The surface that the binder covered on its target, an ester cyclase from Actinomycetes, combined hydrophobic side chains from strand and helix, an exposed stretch of backbone, acidic helix residues and a neighbouring loop. The binder was a nanobody (VHH), numbered here sequentially, like the target, rather than by an antibody scheme. All structures and binding outcomes described were computed, not measured.

Target sequence: MHQELRDFYRLYLEMVNSHEFARIGEFFHDTIDFNGTSLTRDDMAAWMRGNIAAVPDLWLTADEPIVEGSRLAVRIIISGTPQQEWLGLAPNGATVTFSETAFYEVEEGRFRSIRNLMDMDSLRAQLLA

Starting nanobody: QVQLVESGGGLVQTGDSLRLSCAASGRTDSPFIMGWFRQAPGKERELVAAILVESGSTYYADFAKGRFTISRDNAKNMLYLRMSSLKPEDTAVYYCAAANMFGDVSRPRYYAYWGQGTQVTVSS

In silico complex, binder last:
Amino acid sequence: MHQELRDFYRLYLEMVNSHEFARIGEFFHDTIDFNGTSLTRDDMAAWMRGNIAAVPDLWLTADEPIVEGSRLAVRIIISGTPQQEWLGLAPNGATVTFSETAFYEVEEGRFRSIRNLMDMDSLRAQLLA
Amino acid sequence: QVQLVESGGGLVQTGDSLRLSCAASGRTDSPFIMGWFRQAPGKERELVAAILVESGSTYYADFAKGRFTISRDNAKNMLYLRMSSLKPEDTAVYYCAAANMFGDVSRPRYYAYWGQGTQVTVSS
């Protein structure tokens, strides 16, 4: 059980990092609860493609997931060099590195809910410098 | 780099209808959520309605359900709020807002772009 969810998360990050967003249905239900808002699978894919358009070298790594039952908690390190406005912040040529903490619920082999928080203070400091 | 400019506010009477418009310019393909917020004197800014750009799904505050309609015209880069059956408690500055990341659509902090606001005053 726990190894299956860790393997699932590893494959998910591989899909994200390889930009294979046509595969999003392998990891997401038709709709998911994202921070209290119901999003479709297509909403999520559009968001991921928008991030890559702004940050073509975007790369995510993760600490080993903490798993309990059907839930995961993950610390993610995000790196990349924004080429255009991203998350409301103008690029300045810097390669940024910052963290995200995310909690997931997996149901029947796909994400059902995500609760995340990105370290926006760190991102702002790097892009406003 | 999205600029938002609201228009259509004004003084109206209880029971009237009003349409607010928001013209978007700049990188108008970057937002994932667009919405209308309002702020009455002495109160916090609150969600009126939001729309998800990709799916077209809409969200309404309880006070807006059945009276207000949010819509988008992609060709014109316009966001609209049609308000009907207006009441004195709808008096507020109305703001157009856009987010380029997902979060709780009702929370102002997730919206990176804001207009300057348009005043709506509803008299009894």

In the starting model, F102 of the binder's CDR3 loop lay among target F34, L39 and W47, and CDR2 faced the acidic target pair D42 and D43. Each variant was built on and compared with the working design, the best sequence up to that point.

## Variant 1: E54I+G103F

Adding E54I+G103F to the binder was predicted to make binding no different. I54 removed a negative charge near target D42, and F103 reached target F34, N116 and M118. Backbone hydrogen bonds to target T37 and D43 disappeared, although one formed to N35. Gains and losses may have cancelled, and the starting design was retained.

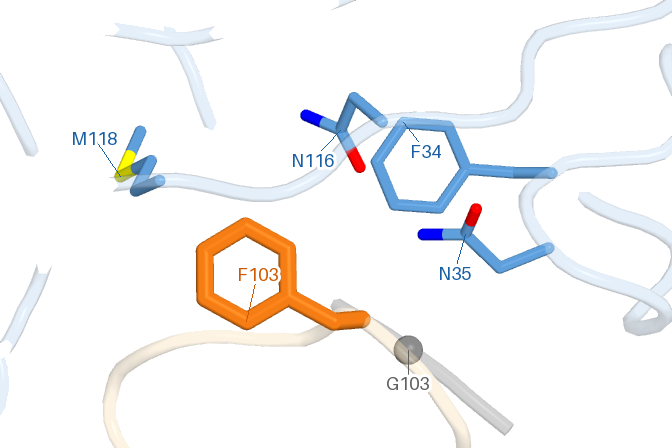
G103F beside target F34, N35, N116 and M118, with the old side chain in gray, the new in orange and target residues in blue. Each close-up shows one of several predicted models, with close polar atoms joined by dashes; the text counts only contacts that most of the models share.

## Variant 2: D29S+S55T

The modelled interaction of the D29S+S55T variant gained strength over the working design. In CDR1, D29 had lacked a steady partner, whereas S29 hydrogen-bonded to target E85, a carboxylate better matched by a hydroxyl than by another acid. T55 still hydrogen-bonded to target D43 and, with its extra methyl group, also rested against it, while binder S57 gained a bond to D43. Either substitution could have been responsible, and both were carried forward.

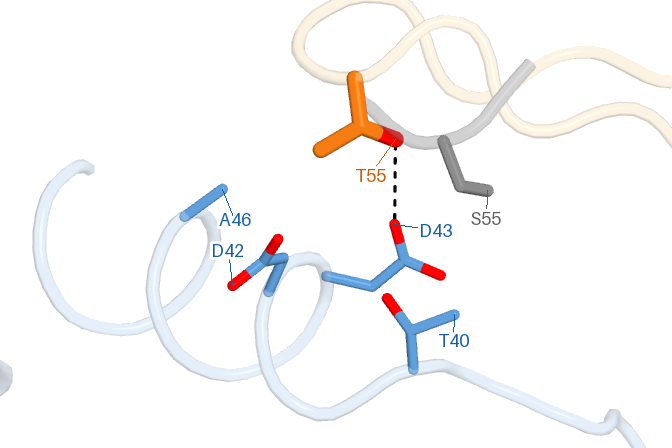
S55T beside target T40, D42, D43 and A46.

## Variant 3: V105T

The binder bearing V105T was predicted to engage the target less tightly than the working design did. In CDR3, threonine preserved valine's packing and backbone bond with target T37 and added a hydrogen bond. The contacts therefore did not explain the loss, though burying a hydroxyl may have carried a cost. V105 was kept.

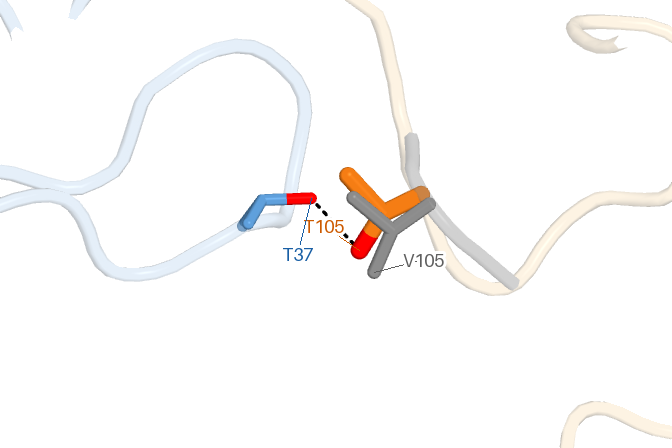
V105T beside target T37.

## Variant 4: F102L

The F102L change helped predicted binding. Leucine retained contact with target F34, L39 and W47 but no longer reached M44. A branched aliphatic side chain perhaps fitted this hydrophobic patch better than a rigid ring, and L102 entered the working design.

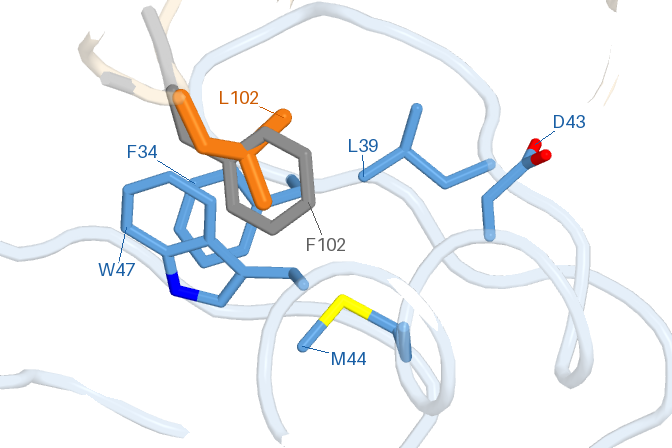
F102L among target F34, L39, D43, M44 and W47.

## Variant 5: L52E+D104L

Our calculations indicated that L52E+D104L strongly disfavored complex formation. L52 in CDR2 had leaned on target D43, while D104 in CDR3 had only grazed target N35, G36 and T37. No reliable binding geometry emerged, so repulsion between E52 and D43 remained a conjecture. The pair was discarded.

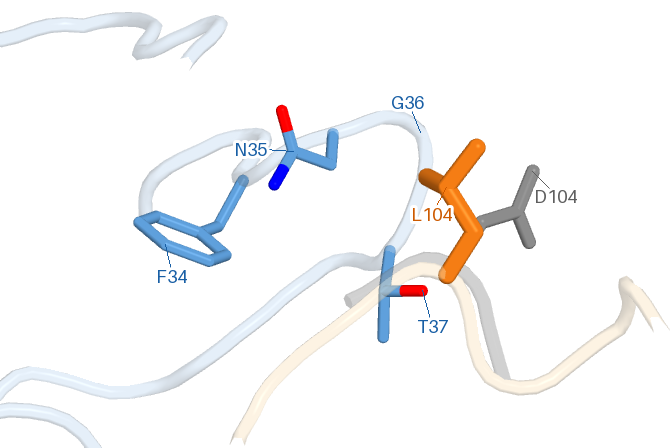
D104L, laid onto the earlier design's pose, beside target F34, N35, G36 and T37.

## Variant 6: F32L+Y113W

The F32L+Y113W substitutions were expected to leave the binder less able to bind the target. In CDR1, L32 still met target W47, though without an aromatic ring to set against the indole. In CDR3, Y113 had brushed target E85 and G88, and W113 brushed only G88. Neither effect was isolated, and neither substitution was kept.

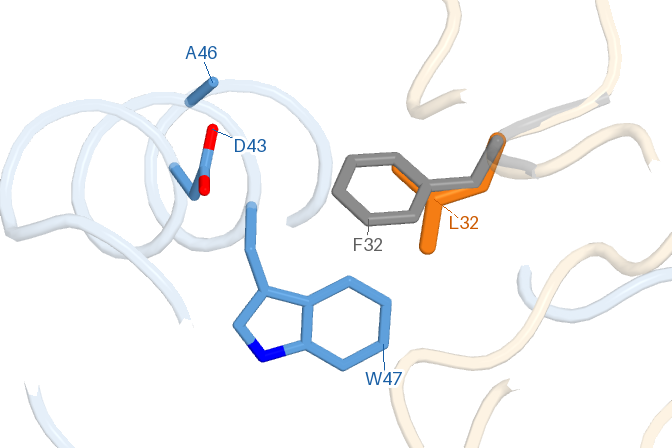
F32L beside target D43, A46 and W47.

## Variant 7: L52G+Y113F

Adding L52G+Y113F was predicted to make binding much weaker, and the nanobody could not be placed with confidence. Glycine removed the side chain that had met target D43 and may have loosened CDR2, while phenylalanine removed a hydroxyl at the rim of the interface. As in variant 5, suspicion fell on the loss of L52, without proof. The working design stood.

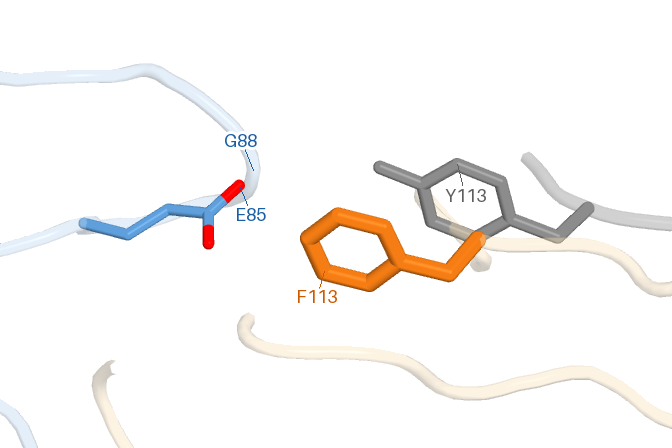
Y113F beside target E85 and G88.

## Variant 8: T55Y+Y59Q

The computed interaction of the T55Y+Y59Q variant lost much of the working design's strength. Both positions lay in CDR2, where T55 had bonded to target D43, and Y59 had covered target T37 while bonding to the backbone of S38. The model was too uncertain to show what replaced these contacts, and the pair was dropped.

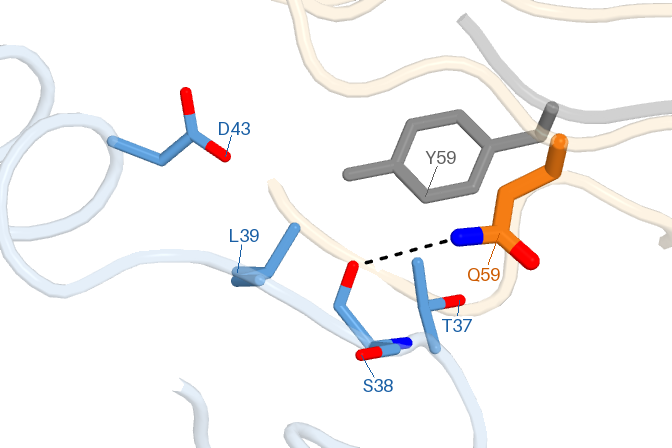
Y59Q beside target T37, S38, L39 and D43.

## Variant 9: L102S

The binder bearing L102S was modelled as engaging the target less tightly than the working design. Serine touched target F34 but lost L39 and W47, suggesting that it was too small and polar to cover the hydrophobic patch. L102 stayed.

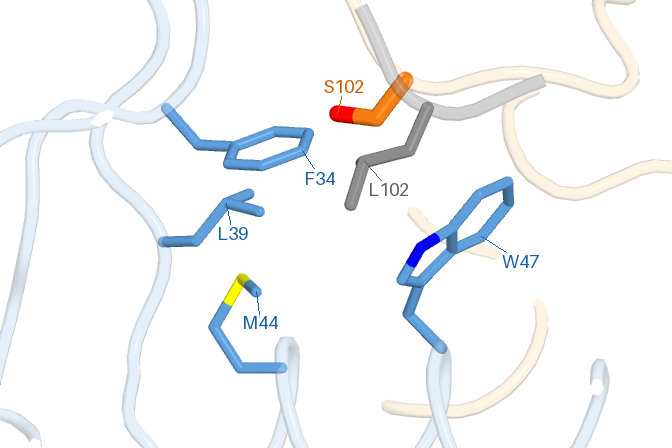
L102S among target F34, L39, M44 and W47.

## Variant 10: F32Y+T55S

The F32Y+T55S change hurt predicted binding. Y32 met target W47 as phenylalanine had, while S55 hydrogen-bonded to target D43 without threonine's packing there. Binder S57 also lost its bond to D43, and binder N100 lost contact with target L87 and G88. These losses may have outweighed new contacts by binder L52 and E54, and the variant was set aside.

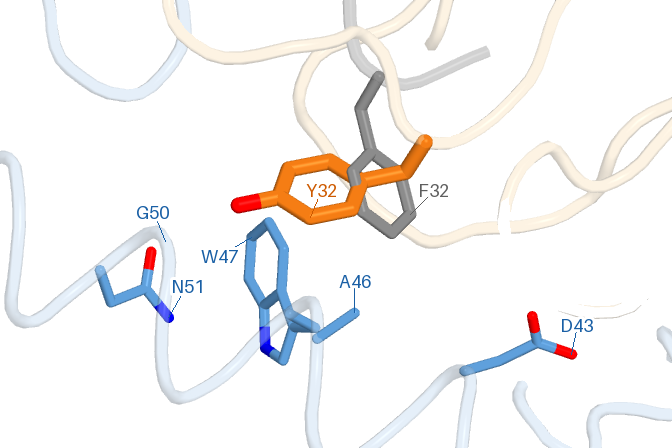
F32Y beside target D43, A46, W47, G50 and N51.

## Variant 11: T55S+L102F

Our calculations indicated that T55S+L102F, which restored two starting residues, greatly disfavored complex formation. F102 regained target M44, but position 55 stopped packing against target D43, and the bond from binder S57 again vanished. This agreed with a preference for threonine and leucine, both of which were retained.

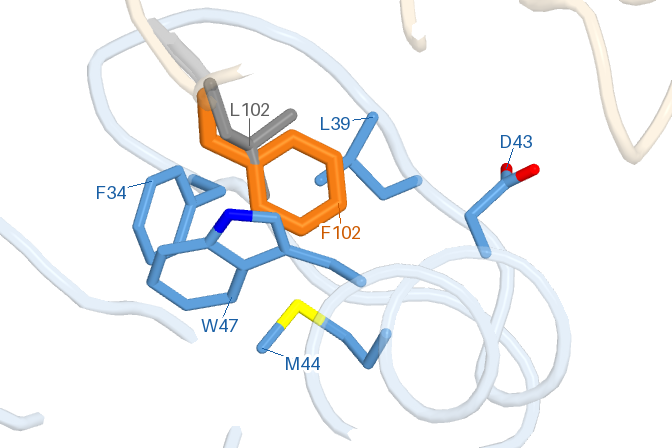
L102F among target F34, L39, D43, M44 and W47.

## Variant 12: G103H+Y113T

The G103H+Y113T substitutions were expected to leave the binder better able to bind the target. H103 exchanged glycine's backbone bond to target T37 for packing against N35, a plausible partner for a polar ring. T113 gave up tyrosine's marginal contacts and made no steady ones. Their separate contributions were unresolved, and both joined the working design.

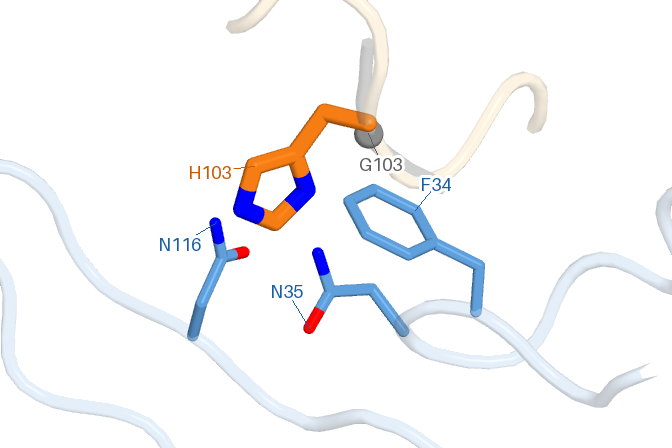
G103H beside target F34, N35 and N116.

## Variant 13: L102F

Adding L102F alone was predicted to make binding weaker. Phenylalanine kept target F34 and L39 but here lost W47, and binder M101 parted from target L87. Because leucine had also prevailed when the ring did reach W47, shape seemed a likelier explanation than any single contact. L102 was kept.

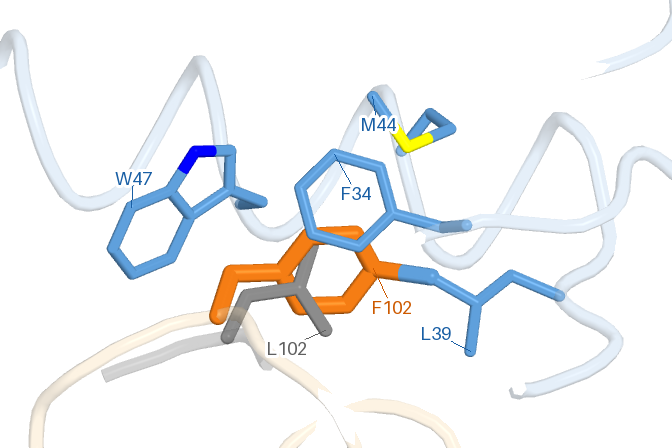
L102F among target F34, L39, M44 and W47.

## Variant 14: T28K+T55Y

The modelled interaction of the T28K+T55Y variant lost a great deal of strength against the working design. In CDR1, T28 had rested against target E85, which K28 scarcely reached despite its opposite charge. Y55 left target D43 for a hydrogen bond to D42 and packing against D42 and A46, possibly a poor exchange. Neither substitution was adopted.

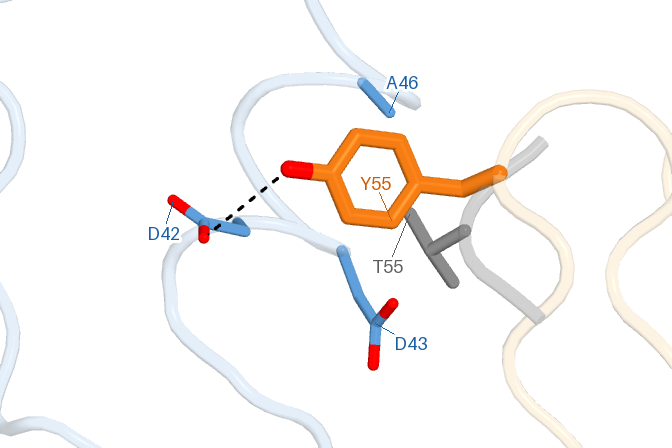
T55Y beside target D42, D43 and A46.

## Variant 15: T55M

The T55M change severely hurt predicted binding. Methionine touched target A46 but lost both the hydrogen bond and the packing with D43, while binder T28 and M101 lost target E85 and L87, respectively. This single substitution suggested that the site needed a short, hydroxyl-bearing side chain, and T55 remained.

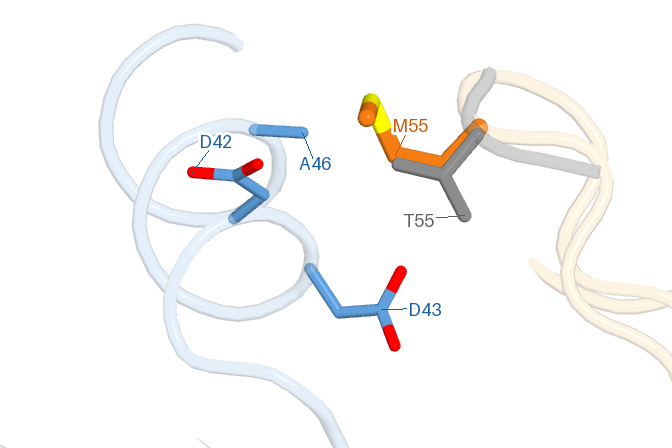
T55M beside target D42, D43 and A46.

## The resulting design

The best design overall was variant 12, which carried D29S+S55T+F102L+G103H+Y113T. It was predicted to bind far better than the starting nanobody, through a confidently modelled interface.

Final nanobody: QVQLVESGGGLVQTGDSLRLSCAASGRTSSPFIMGWFRQAPGKERELVAAILVETGSTYYADFAKGRFTISRDNAKNMLYLRMSSLKPEDTAVYYCAAANMLHDVSRPRYYATWGQGTQVTVSS

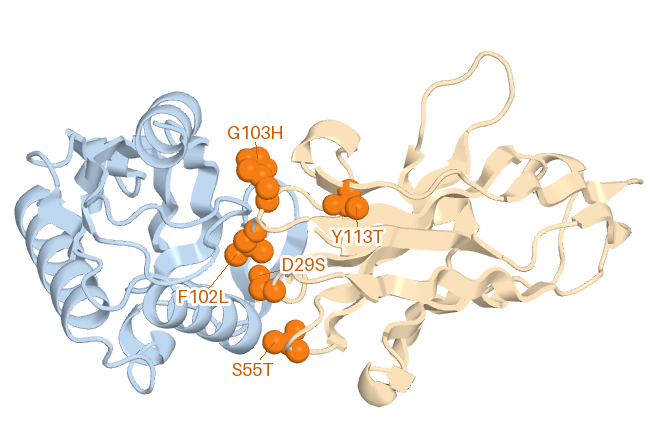
The whole final complex, with the target in pale blue, the binder in pale orange and side chains that differ from the start as orange spheres.

The predictions favored a medium-sized aliphatic residue at binder position 102, where leucine suited target F34, L39 and W47 better than phenylalanine or serine. They also favored small hydroxyl-bearing residues opposite the target's acids, with T55 and S57 at D43 and, less certainly, S29 at E85. Binder Y59 and V105 held target T37, binder F32 met W47, and binder N100 and M101 covered L87. H103 against target N35 was favored in combination with T113.

The clearest things to avoid were a long side chain at position 55 and polar replacements for L102 or V105. Replacing F32, L52 or Y59 was also disfavored in the predictions, although that evidence came only from paired substitutions.